The target was a diguanylate cyclase from Xanthomonadaceae, possibly a single domain of it.

Target sequence: MIFEQARELAMLRSLRELQDVAEARRHADESENRMRHLAEQASRDALTGVFNRHQLGTALAHEFELATRQAWPLSIAFIDLDDFKRVNDAHGHLVGDEVLRNFAQTLQRMVRTSDLVARYGGEEFLVILPNTTAEAALMVIERILAETARTPMAQLPGGPLHITFSAGLATHGGGDRQFESIEHLLQAADTTLYRSKHRGRNRVTAYDATEVPAQPTPRAH

Starting nanobody binder, numbered sequentially along the chain: QVQLQESGGGLVQAGGSLKLSCTASGLVFSLYSMGWFRQIARKKREFVASISSVDGTTNYLDSVKGRFIISRDDAKNTLYLQMNSLKPEDTAVYYCAASFFPRGGPFESRIDYWGQGTQVTVSS

Predicted complex (target, then binder):
Amino acid sequence: MIFEQARELAMLRSLRELQDVAEARRHADESENRMRHLAEQASRDALTGVFNRHQLGTALAHEFELATRQAWPLSIAFIDLDDFKRVNDAHGHLVGDEVLRNFAQTLQRMVRTSDLVARYGGEEFLVILPNTTAEAALMVIERILAETARTPMAQLPGGPLHITFSAGLATHGGGDRQFESIEHLLQAADTTLYRSKHRGRNRVTAYDATEVPAQPTPRAH
Amino acid sequence: QVQLQESGGGLVQAGGSLKLSCTASGLVFSLYSMGWFRQIARKKREFVASISSVDGTTNYLDSVKGRFIISRDDAKNTLYLQMNSLKPEDTAVYYCAASFFPRGGPFESRIDYWGQGTQVTVSS
Repeated sequence: MIFEQARELAMLRSLRELQDVAEARRHADESENRMRHLAEQASRDALTGVFNRHQLGTALAHEFELATRQAWPLSIAFIDLDDFKRVNDAHGHLVGDEVLRNFAQTLQRMVRTSDLVARYGGEEFLVILPNTTAEAALMVIERILAETARTPMAQLPGGPLHITFSAGLATHGGGDRQFESIEHLLQAADTTLYRSKHRGRNRVTAYDATEVPAQPTPRAH
Repeated sequence: QVQLQESGGGLVQAGGSLKLSCTASGLVFSLYSMGWFRQIARKKREFVASISSVDGTTNYLDSVKGRFIISRDDAKNTLYLQMNSLKPEDTAVYYCAASFFPRGGPFESRIDYWGQGTQVTVSS
């Protein structure tokens, strides 16, 4: 009687211990799944699925360091959709969201797997082209320009909706300008995008040091 | 995870000085324009000062201009606010803020991260 009860109690304790280990393992697995989903939400834009602005900063820092160490060119393109406010005003927020999704998909489809696409804000995008010369990057962005202009970005009762974009391209390294920092590379692309807008939109402009005043050279050296 | 941690707040007599610090982790600090906001009880957060990631250009709320000095040390991932000639109306919770390359818009238009805040109390 007493020995049989002791065996039963020991068995019940062993089963409880196994159950506790299994439960702890399930909780750990669920926590890892939640962490992975949170990390994806932290890196991707919810509407378009491309990188968000936080991941853009991280990715650009990595690619700039890598390009500097490997001595290979790094090109970036700052992109603004032309007249996007008019799309929202004329057709509503849902049509505007459709345009953003389809444009982001067009960017993703037309770049290489090594290239990175991010949504910078509202109708603003940035494309990172590792190991890509200014000439090659220009060809890629011009091809995307042409495709975007001929591809409906939304379907309306009155027919397909088309949109264009303006872009500013800047290249670090590879026989092109060496930028002191990522900030200067971003500024060059952004300033160049401003030129595309003021030259009539629906175009890409490549940064050219001979057209833009170079950073002031220190006199005492 | 990005974290902005303020320190240096406290109680000070009117006319005194404090120096706030904000240490950042989990981001590439040099890519972020940085700034300070403050919140007086029952009011909206108001912009106090900013310092640009691109060229170090500073901007200040008019009422603190000449009394507060913003600076950054990118090697230490740290933002500072030197607060001089403090007045009772400077009493507030001060927040560190970060904005990734705001493209020439005002700093406060695109805040990506906020700190937890540090209390500054200026007694008369």

All structures and changes in binding described here were predicted, and none was measured.

## Candidate 1: positions 99 and 109

Once asparagine stood in place of Ser99 and glutamine in place of Ser109, the binder was predicted to bind more tightly. Neither CDR3 serine had held a steady contact. Asn99 only grazed the target's Arg53, Gln109 found no partner, and the binder's Arg110 lost its salt bridge to target Glu124. The contacts did not explain the gain, but both changes entered the baseline, the best design so far.

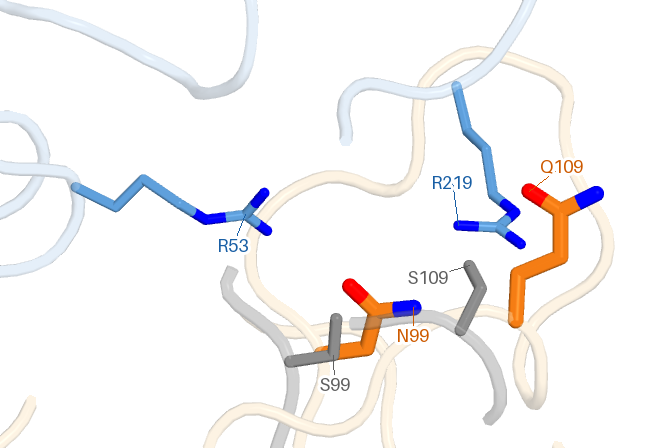
Asparagine in place of Ser99 and glutamine in place of Ser109, with old side chains gray, new ones orange, and target Arg53 and Arg219 blue. The close-ups each come from a single predicted structure, whose polar contacts are dashed; the discussion ignores those that don't recur across predictions.

## Candidate 2: positions 100 and 113

The candidate with arginine in place of Phe100 and phenylalanine in place of Tyr113 was expected to bind far less strongly. In the baseline's CDR3, Phe100 lay against the target's Arg53, Leu56, Gly57 and Tyr120, while Tyr113 hydrogen-bonded to target His54. No reliable complex emerged. A positive charge beside Arg53, the missing tyrosine hydroxyl, or both may have been responsible.

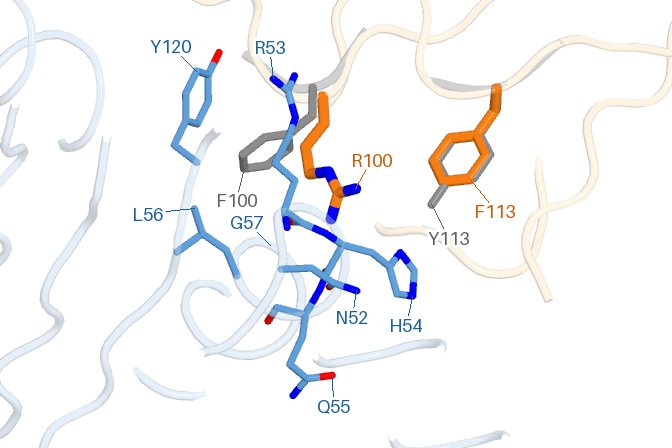
Arginine in place of Phe100 and phenylalanine in place of Tyr113, overlaid on the baseline pose near target Arg53, His54 and Tyr120.

## Candidate 3: position 105

Asparagine in place of Gly105: a worse binder, by prediction. Neither residue made steady contact from this CDR3 position, so any cause may have lain in the shape of the loop. Glycine stayed.

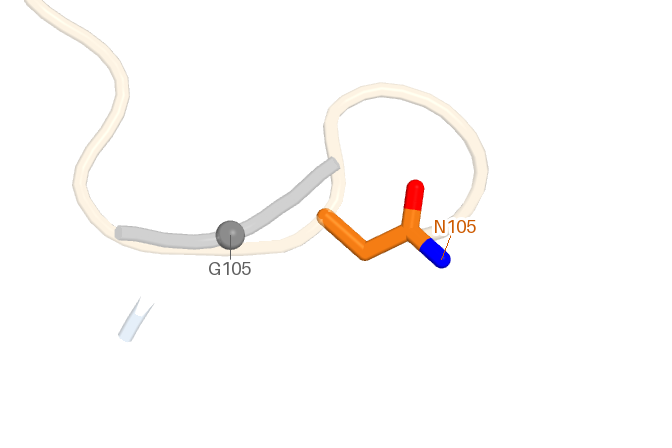
Asparagine in place of Gly105, with no target residue near enough to draw.

## Candidate 4: positions 105 and 109

Serine in place of both Gly105 and Gln109, when compared with the baseline, produced about equivalent computed binding. Ser105 brushed the target's His221, and position 109 remained unengaged. This suggested that position 105 accepted a small side chain and that Gln109 was dispensable, although the changes could have offset each other. Neither was kept.

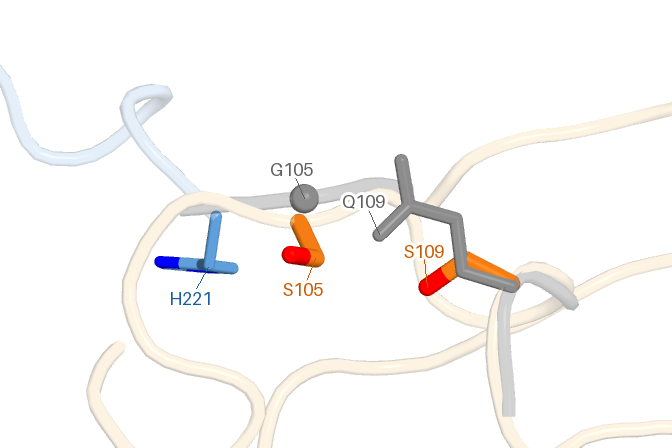
Serine in place of Gly105 and Gln109 near target His221, with the baseline overlaid on the new pose.

## Candidate 5: positions 54 and 102

With asparagine in place of Val54 and phenylalanine in place of Pro102, predicted engagement faded sharply. Val54 in CDR2 had lightly touched the target's Glu183, His184 and Gln187, and Pro102 in CDR3 had skimmed target Tyr120. The candidate could not be placed with confidence. Proline may have braced its loop, but the valine's loss could also have mattered.

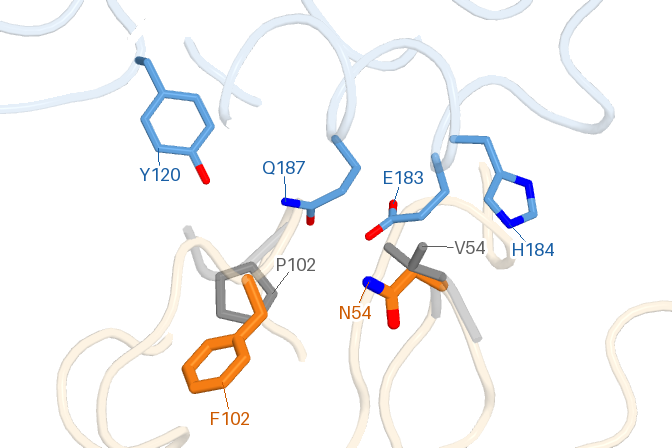
Asparagine in place of Val54 and phenylalanine in place of Pro102, with target Tyr120, Glu183, His184 and Gln187.

## Candidate 6: positions 30 and 31

Once it carried lysine in place of Ser30 and serine in place of Leu31, the binder was modelled as binding more loosely. Both CDR1 positions lost hydrogen bonds to the target's Glu183. Leucine had packed against target Gly57, Ile182 and Glu183, whereas the smaller serine reached only Ile182. Elsewhere, binder Phe100 exchanged packing on target Tyr120 for Ile182, and new hydrogen bonds from CDR2 to target Glu183 and His184 apparently failed to compensate.

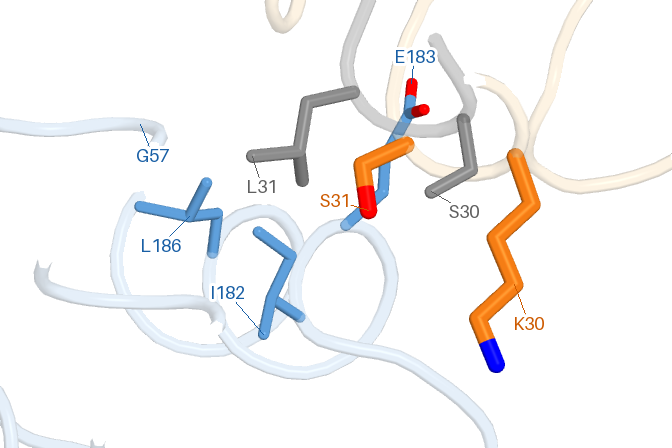
Lysine in place of Ser30 and serine in place of Leu31, with target Gly57, Ile182 and Glu183.

## Candidate 7: positions 26 and 112

The candidate with alanine in place of Gly26 and lysine in place of Asp112 was predicted to bind much less strongly. Gly26 in CDR1 had scarcely met the target's His54, while Asp112 in CDR3 had formed a salt bridge with target Arg53. No dependable pose was found. Charge reversal plausibly turned attraction into repulsion, though it was not tested alone.

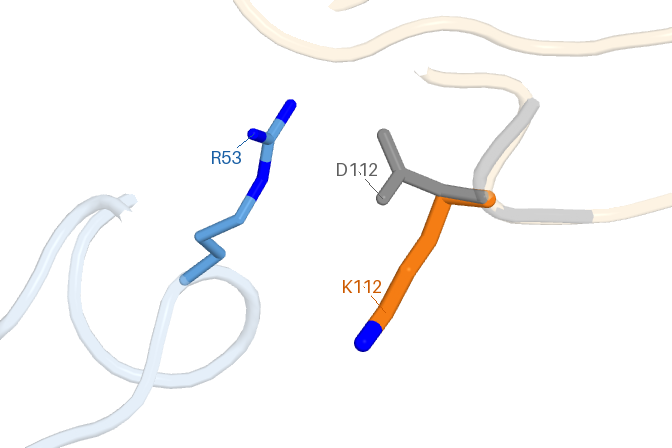
Lysine in place of Asp112, overlaid on the baseline pose beside target Arg53.

## Candidate 8: positions 52 and 57

Asparagine in place of Ser52 and serine in place of Thr57: a better predicted binder. Neither CDR2 position touched the target steadily before or after, so the contacts left the gain unexplained. Both changes joined the baseline.

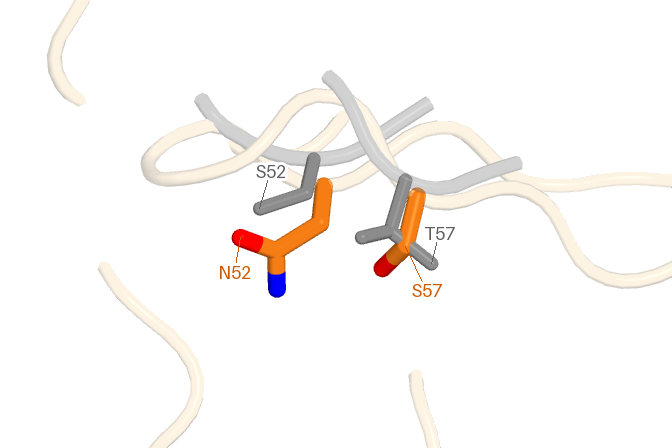
Asparagine in place of Ser52 and serine in place of Thr57, with no target residue near enough to draw.

## Candidate 9: positions 100 and 103

Glutamine in place of Phe100 and asparagine in place of Arg103, set against the baseline, produced far looser computed binding. Arg103 in CDR3 had formed salt bridges with the target's Asp80, Glu124 and Asp190 and rested against its Phe78 and Tyr120, despite the like charge of target Lys197 nearby. A short, neutral amide could hardly serve that acidic cluster, and the ring at position 100 was gone too. Either loss might explain why no convincing complex formed.

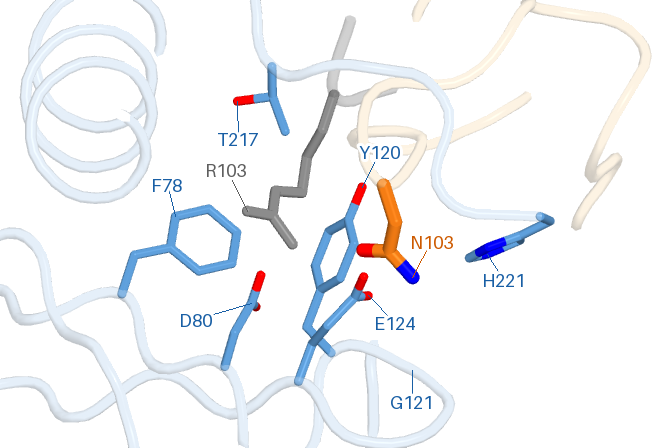
Asparagine in place of Arg103, overlaid on the baseline pose among target Phe78, Asp80, Tyr120 and Glu124.

## Candidate 10: positions 101 and 106

With glutamine in place of Phe101 and methionine in place of Pro106, both in CDR3, modelled engagement fell steeply. Phe101 had nestled against the target's Phe78, Leu186, Gln187 and Asp190, its backbone hydrogen-bonded to target Tyr120, while Pro106 had no lasting partner. The new pose was uncertain. Lost aromatic packing was a plausible cause, but so was an altered loop.

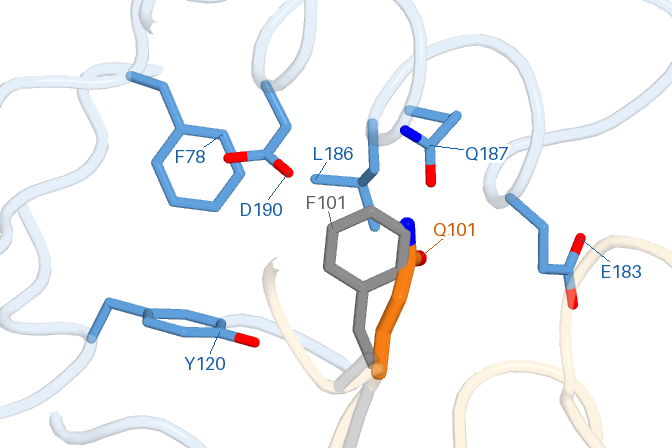
Glutamine in place of Phe101, with target Phe78, Leu186, Gln187 and Asp190.

## Candidate 11: position 101

Once methionine alone was put in place of Phe101, the binder was expected to bind far more loosely. The ring's well-defined packing gave way to an unreliable pose. Since methionine is also nonpolar, hydrophobicity seemed insufficient: the site probably required a flat, rigid ring, consistent with the glutamine result.

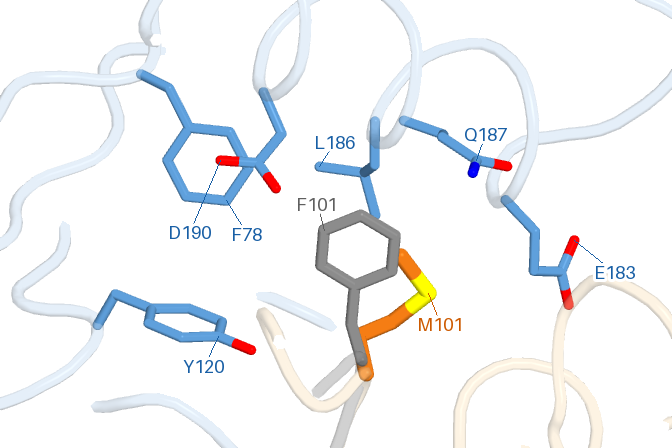
Methionine in place of Phe101, with target Phe78, Leu186, Gln187 and Asp190.

## Candidate 12: positions 30 and 31

The candidate with lysine in place of Ser30 and histidine in place of Leu31 was computed to bind far less strongly. The baseline's hydrogen bonds to target Glu183 and packing on target Gly57 and Ile182 had no trustworthy counterpart. Polar histidine, like serine earlier, may have replaced leucine poorly, but both candidates also carried Lys30, so the blame could not be divided.

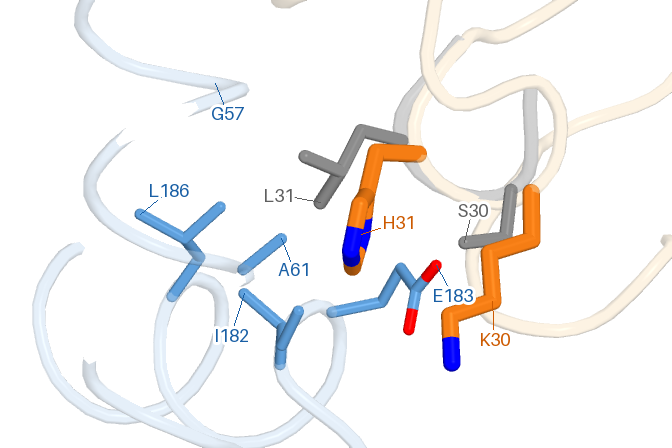
Lysine in place of Ser30 and histidine in place of Leu31, overlaid on the baseline pose near target Gly57, Ile182 and Glu183.

## Candidate 13: position 113

Glutamate in place of Tyr113: a far worse binder in the prediction. Tyrosine touched the target's His54 only lightly in this baseline. Glutamate held no steady contact, and binder Leu31 lost its backbone hydrogen bond to target Glu183. These modest losses hardly explained so large an effect; perhaps the ring also supported CDR3.

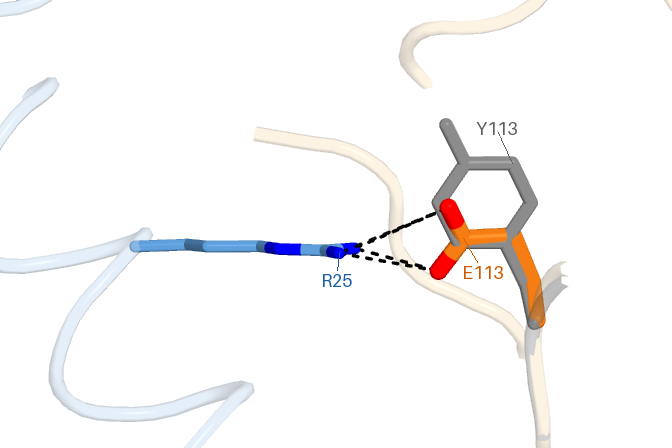
Glutamate in place of Tyr113, with target Arg25 and the baseline overlaid on the new pose.

## Candidate 14: position 53

Threonine in place of Ser53, when compared with the baseline, produced tighter predicted binding. Both residues merely grazed the target's Glu183. That glutamate lost its hydrogen bond to the backbone of binder Leu31 and gained a like-charged neighbour in framework Asp74, so the contacts did not account for the improvement. The branched side chain may have steadied CDR2, and it was carried forward.

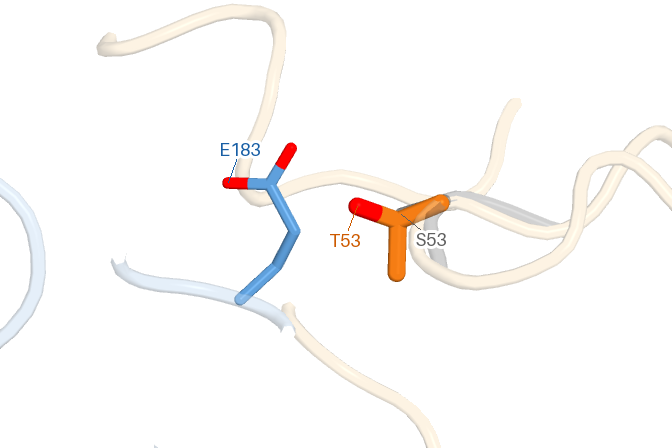
Threonine in place of Ser53, beside target Glu183.

## Candidate 15: position 104

With asparagine in place of Gly104, expected engagement remained about steady. Glancing contacts with the target's Thr217 and Pro218 became equally faint ones with its Glu124, Thr217 and Arg219. This CDR3 position apparently had room for the side chain but gained little from it, and the baseline stood.

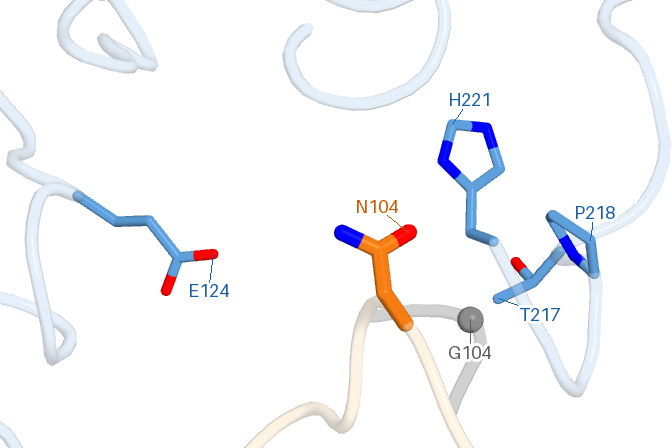
Asparagine in place of Gly104 near target Glu124, Thr217 and Pro218, with the baseline overlaid on the new pose.

## Candidate 16: position 110

Once leucine stood in place of Arg110 in CDR3, the binder was predicted to bind much more loosely. Leucine preserved packing on the target's Arg53 and removed a like charge beside it, but gave up a hydrogen bond to target Tyr120. Binder Phe101 also lost its packing on target Asp190, while binder Asn99 and Phe100 gained hydrogen bonds to Arg53. Arginine's long polar reach seemed to outweigh any repulsion, and it was retained.

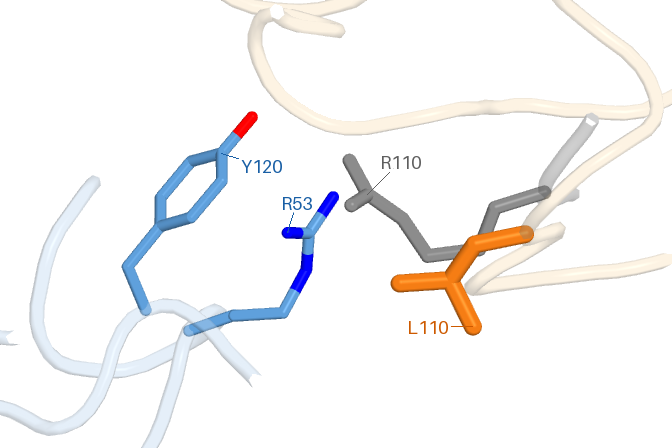
Leucine in place of Arg110, with target Arg53 and Tyr120.

## What the predictions favored

The best design was candidate 14, which carried Asn52, Thr53, Ser57, Asn99 and Gln109 and was predicted to bind far better than the starting nanobody.

Final sequence: QVQLQESGGGLVQAGGSLKLSCTASGLVFSLYSMGWFRQIARKKREFVASINTVDGSTNYLDSVKGRFIISRDDAKNTLYLQMNSLKPEDTAVYYCAANFFPRGGPFEQRIDYWGQGTQVTVSS

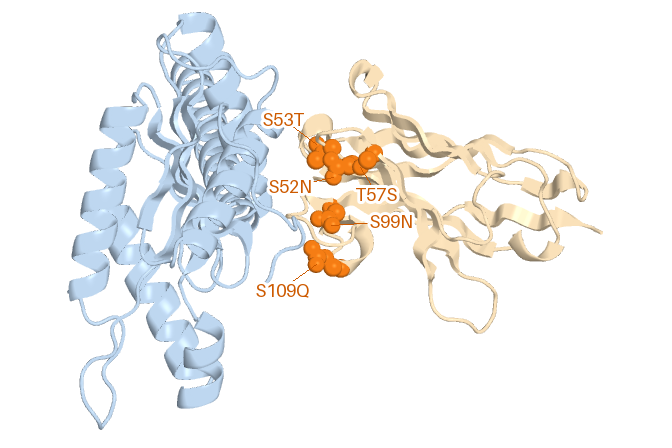
The final complex, with the target pale blue, the binder pale orange and the changed side chains as orange spheres.

The predictions favored an intact CDR3 core. Phe100 supplied a ring for the target's Arg53, Leu56, Gly57 and Tyr120, and Phe101 another for its Phe78 and Leu186. Arg103 offered a long cation to target Asp80, Glu124 and Asp190, and Asp112 an anion to target Arg53. Arg110 and Tyr113 hydrogen-bonded to target Tyr120 and His54, respectively. The evidence was firmest for Phe101, Arg110 and Tyr113, each of which was changed alone. Around this core, the binder's nonpolar Val28, Leu31 and Val54 lay against the target's helices.

The predictions disfavored replacing the core rings with polar or flexible side chains, removing or reversing the core charges, pairing Lys30 with a polar residue at binder position 31, changing Val54 and Pro102 together, and putting asparagine in place of Gly105. They favored modest exchanges among neutral polar residues in CDR2 and CDR3, at positions with little or no direct contact.